Tuning a minibinder against TerB

The target is the tellurite resistance protein TerB from Pseudomonas.

Target sequence: MGFLSNLGKNLAEQAKRFAPAALSPEKRFARGLITISALMTMADGSAEDSEVEKSSQIIAGHRSIQQHLTPADAHEMYGVIIGELQKAYTNSTSRLLEVNKRIAEIADSVKEPHWRRELIEFAGIMATSNSRGVAGDDERALQKKLSEALV

Starting binder: MSYEELLKEAEKLLNDLIKKFKKGIKKNKRKAKRSKSEKDIKDDIHLINGYKAAIEIINKNFRIRKKSKSKEAIKAFIKLIRYYRKFFFD

Co-folded model of the target and the binder:
Amino acid sequence: MGFLSNLGKNLAEQAKRFAPAALSPEKRFARGLITISALMTMADGSAEDSEVEKSSQIIAGHRSIQQHLTPADAHEMYGVIIGELQKAYTNSTSRLLEVNKRIAEIADSVKEPHWRRELIEFAGIMATSNSRGVAGDDERALQKKLSEALV
Amino acid sequence: MSYEELLKEAEKLLNDLIKKFKKGIKKNKRKAKRSKSEKDIKDDIHLINGYKAAIEIINKNFRIRKKSKSKEAIKAFIKLIRYYRKFFFD
């Protein structure tokens, strides 16, 4: 049974609940961390269900996220974002547009300089924590875009 | 530092971090047994699974980087381990 196949119920309702406008500044920061994790998981355009499930479990245990979101909410939010990326990633152009949209959304919703620095640091670490152990071209490009948007 | 010194440091940091994850798993299992709220039990289980997943990922990552026999790969791993410690326990 795959994590993604069990997401389907109320995806639109969960998307509303987790939209930046519905969240406090602290939860927007946590959402930023979760979004960066999802983007890196799917940096090459796709991800296996097992990779998504493990990343979701890691997110639930992350201390900076736990301070602002319950583990269950973090898990659900990650799943919503992954599902939205999968829906948008139909070709390299749509992937580029969606990546740019998500990065702009993070920059728009997280204004505090110290949180922006933490997001940049997290992006750098996530770029190298894939199954290959090193950042590929897609992860490096994503890291660069995030750094430029959040500086 | 030599490759061997970096590898020894990485192994020490990895082992220390795994001990912290295992301690956290035990703590949250005890919390879940005492919890009267299904919501709280569910949160405790999510945390346990997160620590278990973290252990799996860092062990796999170490094996891959160790096979490379690259000083840069081991340095990157040390950075990853320190970041995981910060993220989960700092």

All structures and effects on binding described here are computed, not measured.

The first mutant changes the binder's G to L at position 50, I to Y at position 64 and F to S at position 88. G50 and I64 only graze the target, while F88 rests against its I58, G61 and H62. This mutant is predicted to perform worse than the baseline, which is the starting design. It cannot be placed reliably on the target, and losing the ring at 88 is one possible cause.

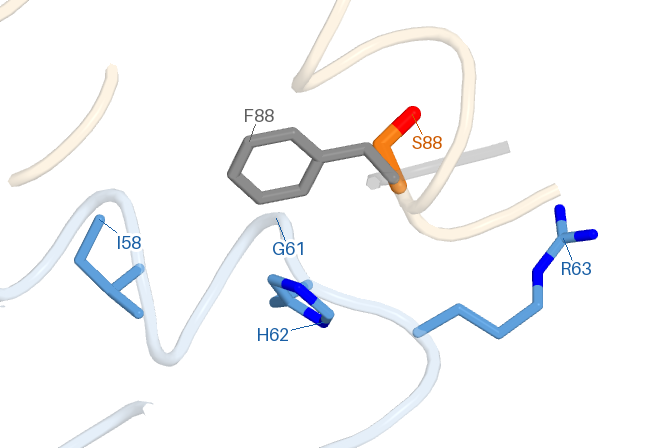
F to S at binder position 88 near target I58, G61, H62 and R63, with the old side chain gray, the new one orange and the target blue. Only one of the repeated predictions is pictured each time, with dashes for its possible hydrogen bonds; the text follows the consensus of the predictions, so the two can differ.

Next come N to E at position 61 and I to H at position 64. N61 hydrogen bonds to the backbone of target N130, and I64 brushes target S131 and R132. The target is expected to be bound less well than by the baseline. The binding geometry is uncertain, but a carboxylate cannot donate a hydrogen bond as an amide can, which may matter beside this loop.

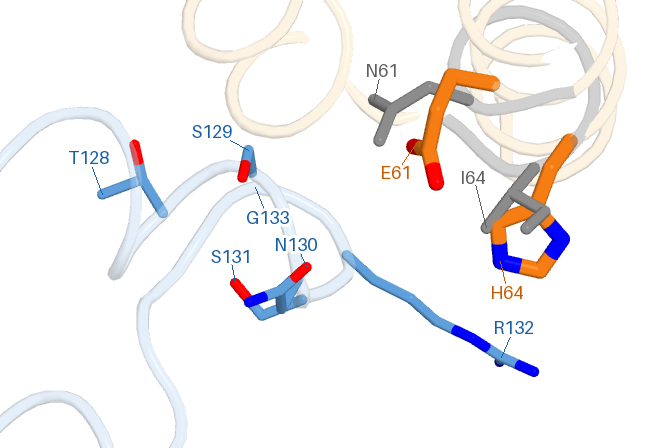
N to E at position 61 and I to H at position 64, by target residues T128 to G133.

Another mutant pairs A to L at position 53 with F to S at position 88. A53 lies against target Q57 and I58, and F88 covers the neighboring G61 and H62 along with I58. The pair is a strongly affinity-reducing change in the prediction, with no dependable arrangement of the complex. Both mutants carrying S88 fall behind, casting suspicion on it, though neither isolates it.

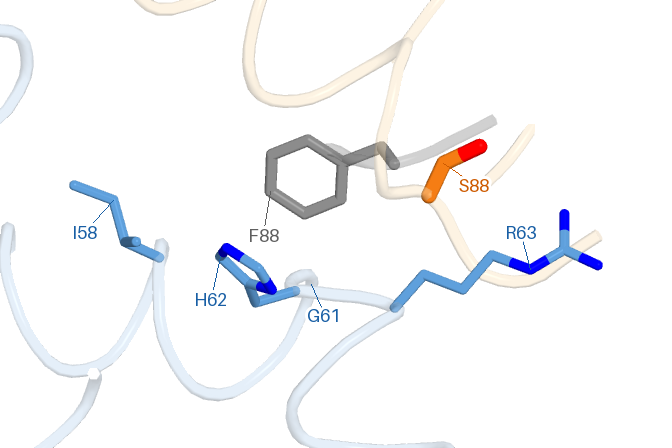
F to S at position 88, beside target I58, G61, H62 and R63.

Now I to Y at position 64, at the edge of the target's S131 loop, joins F to Y at position 88, over target I58, G61 and H62. Together they leave predicted binding about unchanged, and the baseline stays. Y64 leans on target R132, while Y88 keeps G61 and H62 and hydrogen bonds to the I58 backbone. Retaining a ring seems tolerated. Binder K60 also approaches the like-charged target K54, possibly offsetting any gain.

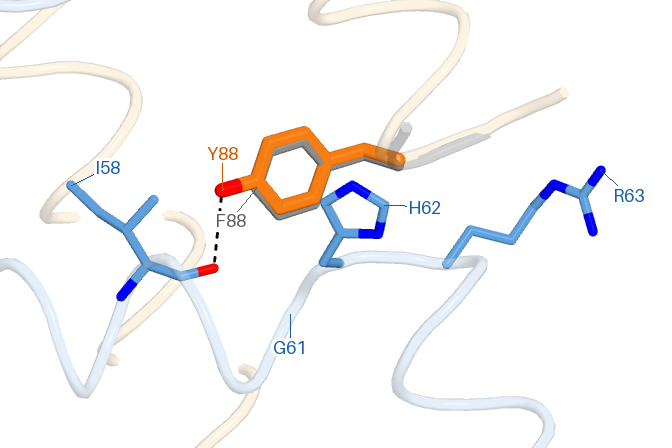
F to Y at position 88, with target I58, G61, H62 and R63.

The next substitutions are L to H at position 47 and E to V at position 56. L47 skims target A60, G61 and Q66, and E56 forms a salt bridge with target K54. In the model, this mutant fares worse than the baseline. Its placement is unresolved, but valine cannot pair with a lysine's charge, a plausible cost.

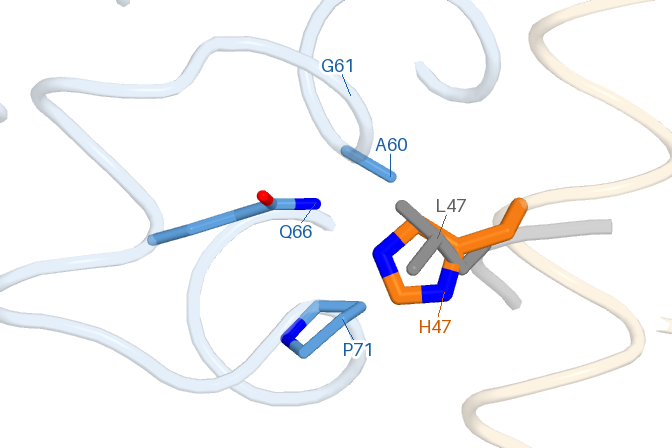
L to H at position 47, near target A60, G61, Q66 and P71.

Y to F at position 51 comes with K to E at position 86. Y51 has only a glancing contact with target G61, whereas K86 forms a salt bridge with target E121. The target is predicted to be held less well, and no trustworthy complex emerges. Reversing the charge would set two acids together, which seems likelier to matter than the missing hydroxyl.

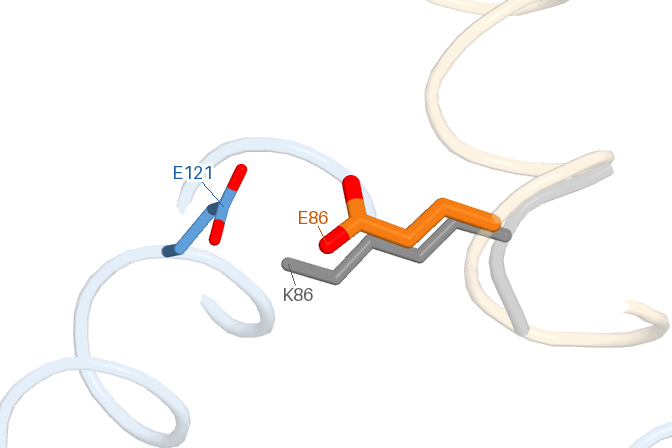
K to E at position 86, opposite target E121.

The following mutant has H to Q at position 46, E to Q at position 56 and F to M at position 88. H46 sits against target P71, A72 and H75, E56 pairs with K54, and F88 covers I58, G61 and H62. The combination is computed to reduce affinity. With two rings and a charge removed at once, and no reliable structure, the cause cannot be assigned.

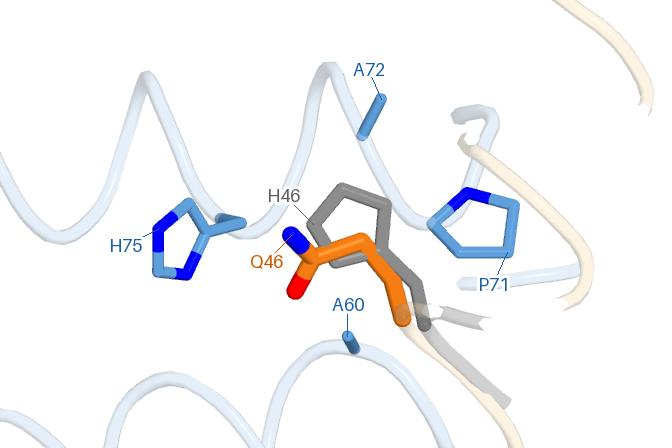
H to Q at position 46, among target A60, P71, A72 and H75.

Then G to S at position 50 is combined with F to Q at position 87. G50 hardly reaches target Q57 and I58. F87 contacts target H62 and F122 and makes a backbone hydrogen bond with R63. These substitutions greatly strengthen predicted binding, and the mutant becomes the baseline.

S50 hydrogen bonds to the target backbone at Q57, I58 and G61. Q87 gives up F122 but keeps the R63 bond and adds a hydrogen bond to H62, as does binder Y83. Serine may suit a close approach to the backbone where the earlier leucine would be bulky and unable to bond. Either substitution could supply most of the gain.

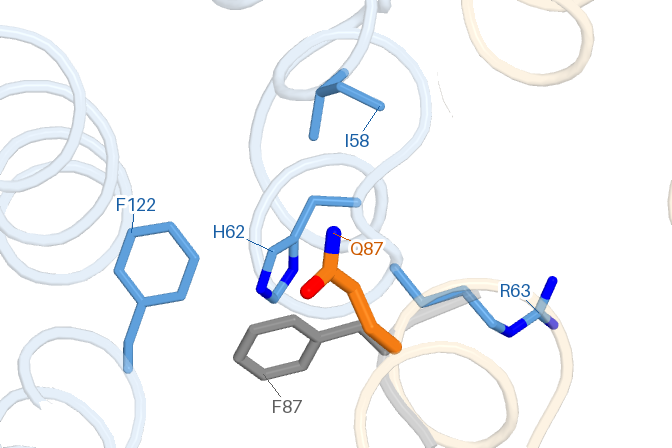
F to Q at position 87, with target I58, H62, R63 and F122.

On this baseline, A to T at position 54 accompanies F to M at position 88. Binder A54 just reaches target I58, and F88 lies on I58 and G61. The mutant's modelled performance falls below the baseline. T54 adds no new contact, M88 trades I58 for H62, and binder L80 loses target S129. A flexible chain may cover this patch less well than a ring.

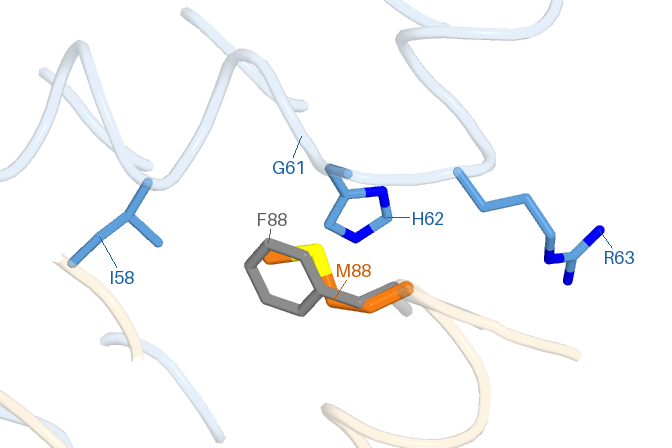
F to M at position 88, against target I58, G61, H62 and R63.

Next are N to Q at position 49 and Y to H at position 83. N49 touches target Q57. Y83 hydrogen bonds to target H62 and lies along E121, F122 and I125. The target is expected to be bound far less well. Q49 keeps Q57, but H83 loses H62 and F122, and binder A53 loses target K54. Histidine is probably too short to bridge the same residues as tyrosine.

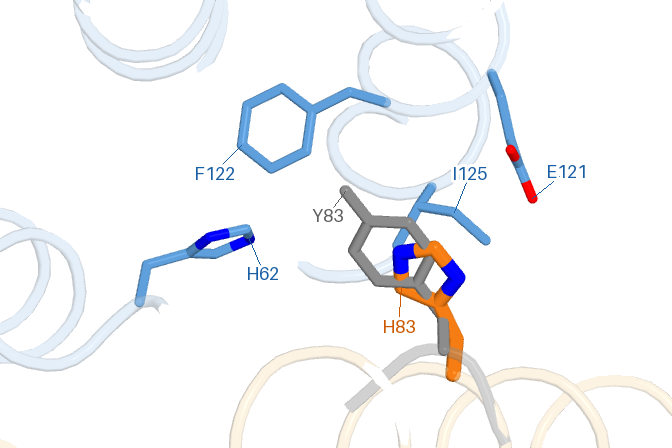
Y to H at position 83, by target H62, E121, F122 and I125.

Another mutant carries N to Y at position 28, D to N at position 43 and L to I at position 80. N28 has no consistent partner, D43 touches target P71 and bonds to the A72 backbone, and L80 meets target S129. The set is predicted to enhance affinity, and all of it passes into the baseline.

Y28 stays off the interface, N43 keeps the same partners, and I80 adds target T128, while binder F88 loses I58. Removing a charge or improving the fit at 80 could help, but the contacts do not settle it.

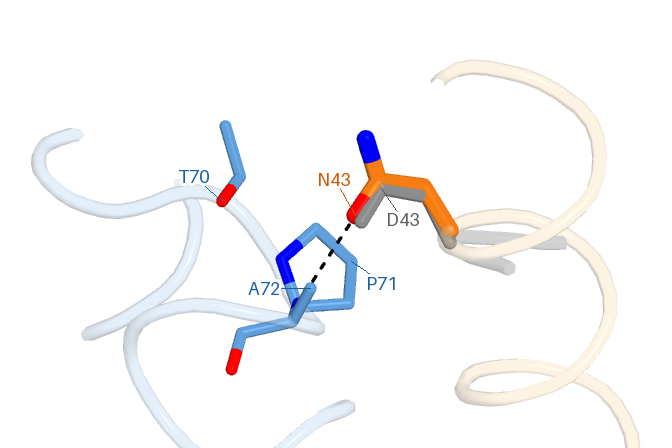
D to N at position 43, near target T70, P71 and A72.

A to I at position 53 now joins R to Q at position 65. A53 nestles against target K54, Q57 and I58, and R65 hydrogen bonds to the backbone of target T128 and G133. The pair weakens computed binding. I53 loses I58 and Q65 loses T128, while binder I57 loses K54 and F88 regains I58. Glutamine's shorter reach or isoleucine's branched shape may be responsible.

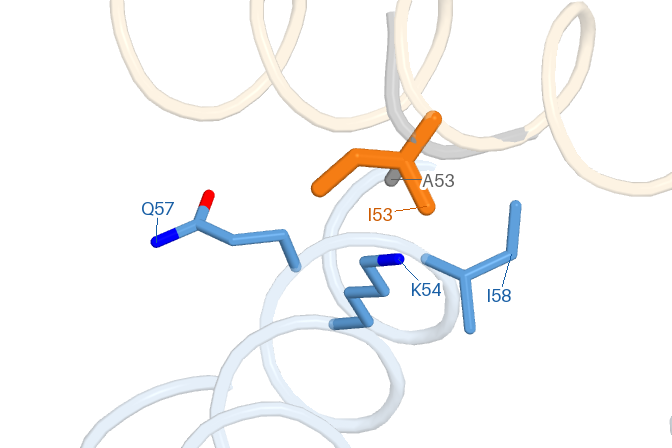
A to I at position 53, facing target K54, Q57 and I58.

The next mutant has N to L at position 49, which touches target Q57, and F to V at position 89, which has no lasting target contact. It is predicted to outperform the baseline and replaces it. L49 still meets Q57, the backbone of V89 bonds to target R63, and binder F88 picks up I58 and H62. The smaller neighbor may let F88 settle, although leucine could also contribute.

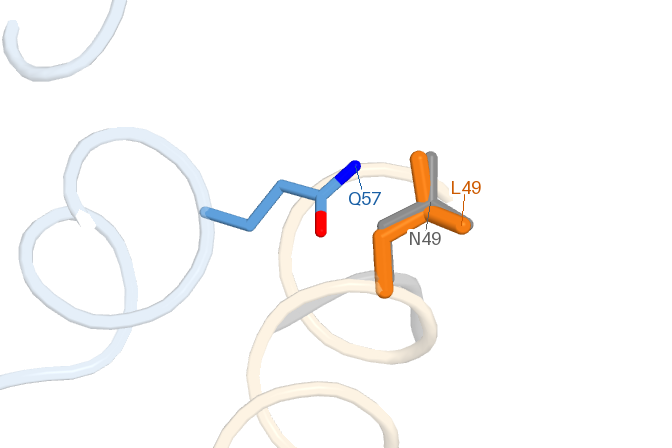
N to L at position 49, beside target Q57.

R to L at position 65 is then paired with F to I at position 88. R65 bonds to the backbone of target T128, and F88 covers target I58, G61 and H62. The target is expected to be held much more weakly, and the complex has no well-defined arrangement. Leucine's side chain cannot hydrogen bond and isoleucine lacks a flat ring, so hydrophobicity alone seems insufficient at one or both sites.

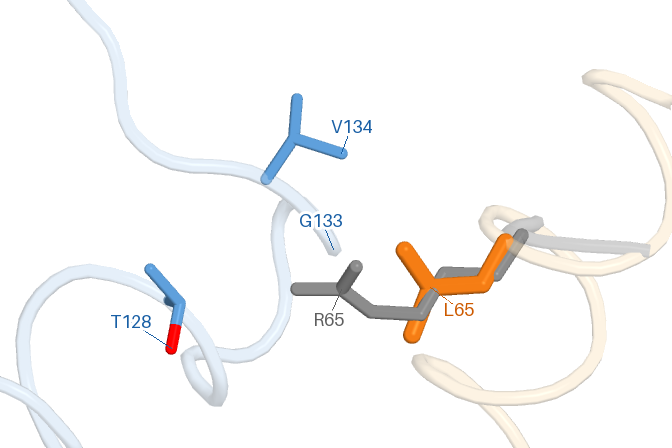
R to L at position 65, overlaid on the baseline's pose, with target T128, G133 and V134.

Next, L to T at position 49 comes with Y to T at position 83. L49 contacts target Q57, while Y83 links target H62 with E121, F122 and I125. The prediction is a large reduction in affinity. T49 retains Q57, but T83, like H83, loses H62 and F122. Binder K42, N43 and H46 also lose target A72, despite new contacts elsewhere. This again suggests that tyrosine's reach matters, though position 49 changed both times.

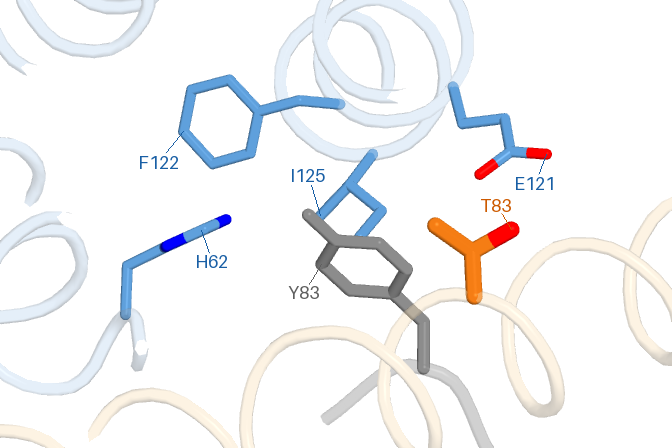
Y to T at position 83, with target H62, E121, F122 and I125.

A further mutant combines H to R at position 46, E to L at position 56 and I to W at position 57. H46 rests on target P71, A72 and H75, E56 pairs with target K54, and binder I57 touches K54 and I58. These substitutions weaken predicted binding. R46 exchanges A72 for A60 and bonds to H75, and W57 adds S129, but L56 loses steady contact. Every mutant lacking E56 falls behind, consistent with a useful salt bridge.

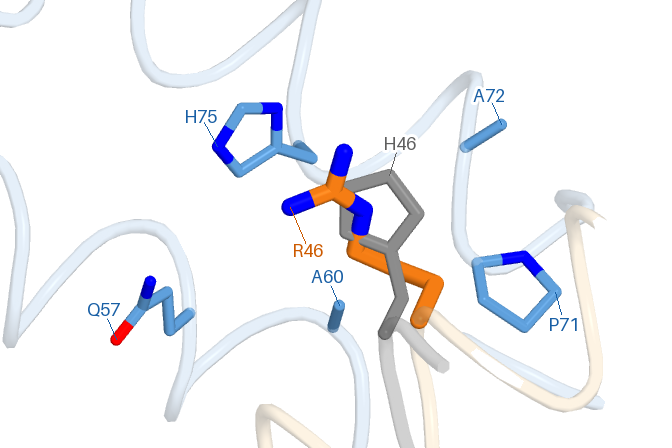
H to R at position 46, among target Q57, A60, P71, A72 and H75.

A to F at position 53 is combined with K to R at position 60. A53 touches target K54 and I58, and binder K60 touches target S131. The mutant is modelled as on par with the baseline and is not carried forward. F53 adds Q57 and binder H46 bonds to Q57, but R60 nears the positive K54 and binder I57 loses that residue. Gains and costs may cancel, and bulk alone seems not to explain the earlier results at 53.

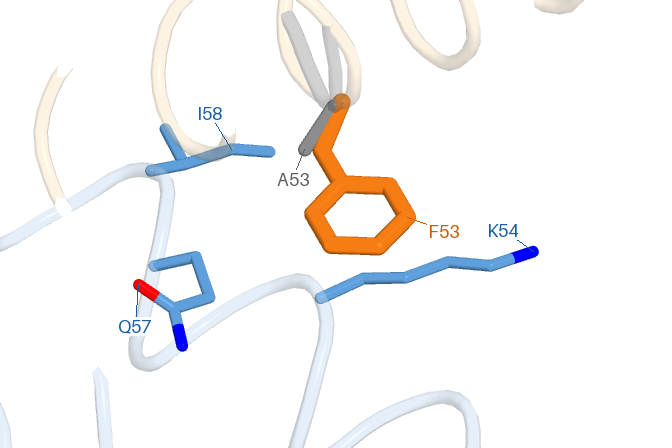
A to F at position 53, against target K54, Q57 and I58.

The best design therefore carries Y28, N43, L49, S50, I80, Q87 and V89. It is predicted to bind far better than the starting design, with a confidently modelled interface.

Final binder: MSYEELLKEAEKLLNDLIKKFKKGIKKYKRKAKRSKSEKDIKNDIHLILSYKAAIEIINKNFRIRKKSKSKEAIKAFIKIIRYYRKQFVD

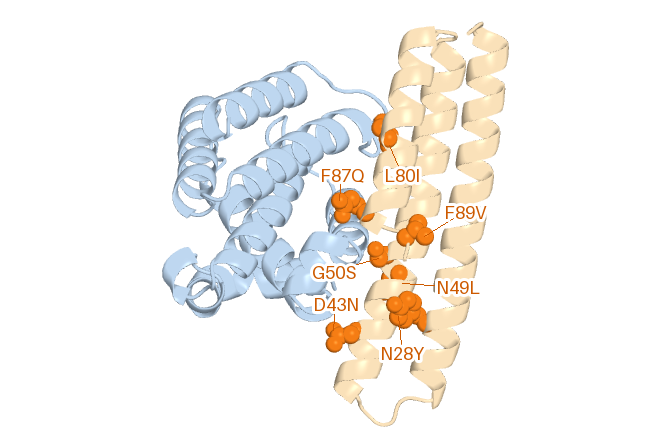
The final complex, with the target pale blue, the binder pale orange and the side chains that differ from the start as orange spheres.

The predictions favor a binder that combines hydrogen bonding and aromatic contact around target Q57 to R63. That means a small polar serine at binder position 50, glutamine at 87 beside H62, tyrosine at 83 bridging H62 and the E121 to I125 surface, and an aromatic ring at 88. They also favor keeping E56 opposite target K54, K86 opposite target E121, and N61 and R65 near the target's T128 backbone. N43 and H46 cover the target's P71 end, with hydrophobic L49 and I80 lying against Q57 and S129.

The changes to avoid, by these predictions, are shortening 83, removing the ring at 88, breaking either salt bridge and replacing R65 with a shorter neutral residue. Every substitution was tested alongside others, so these preferences remain inferences.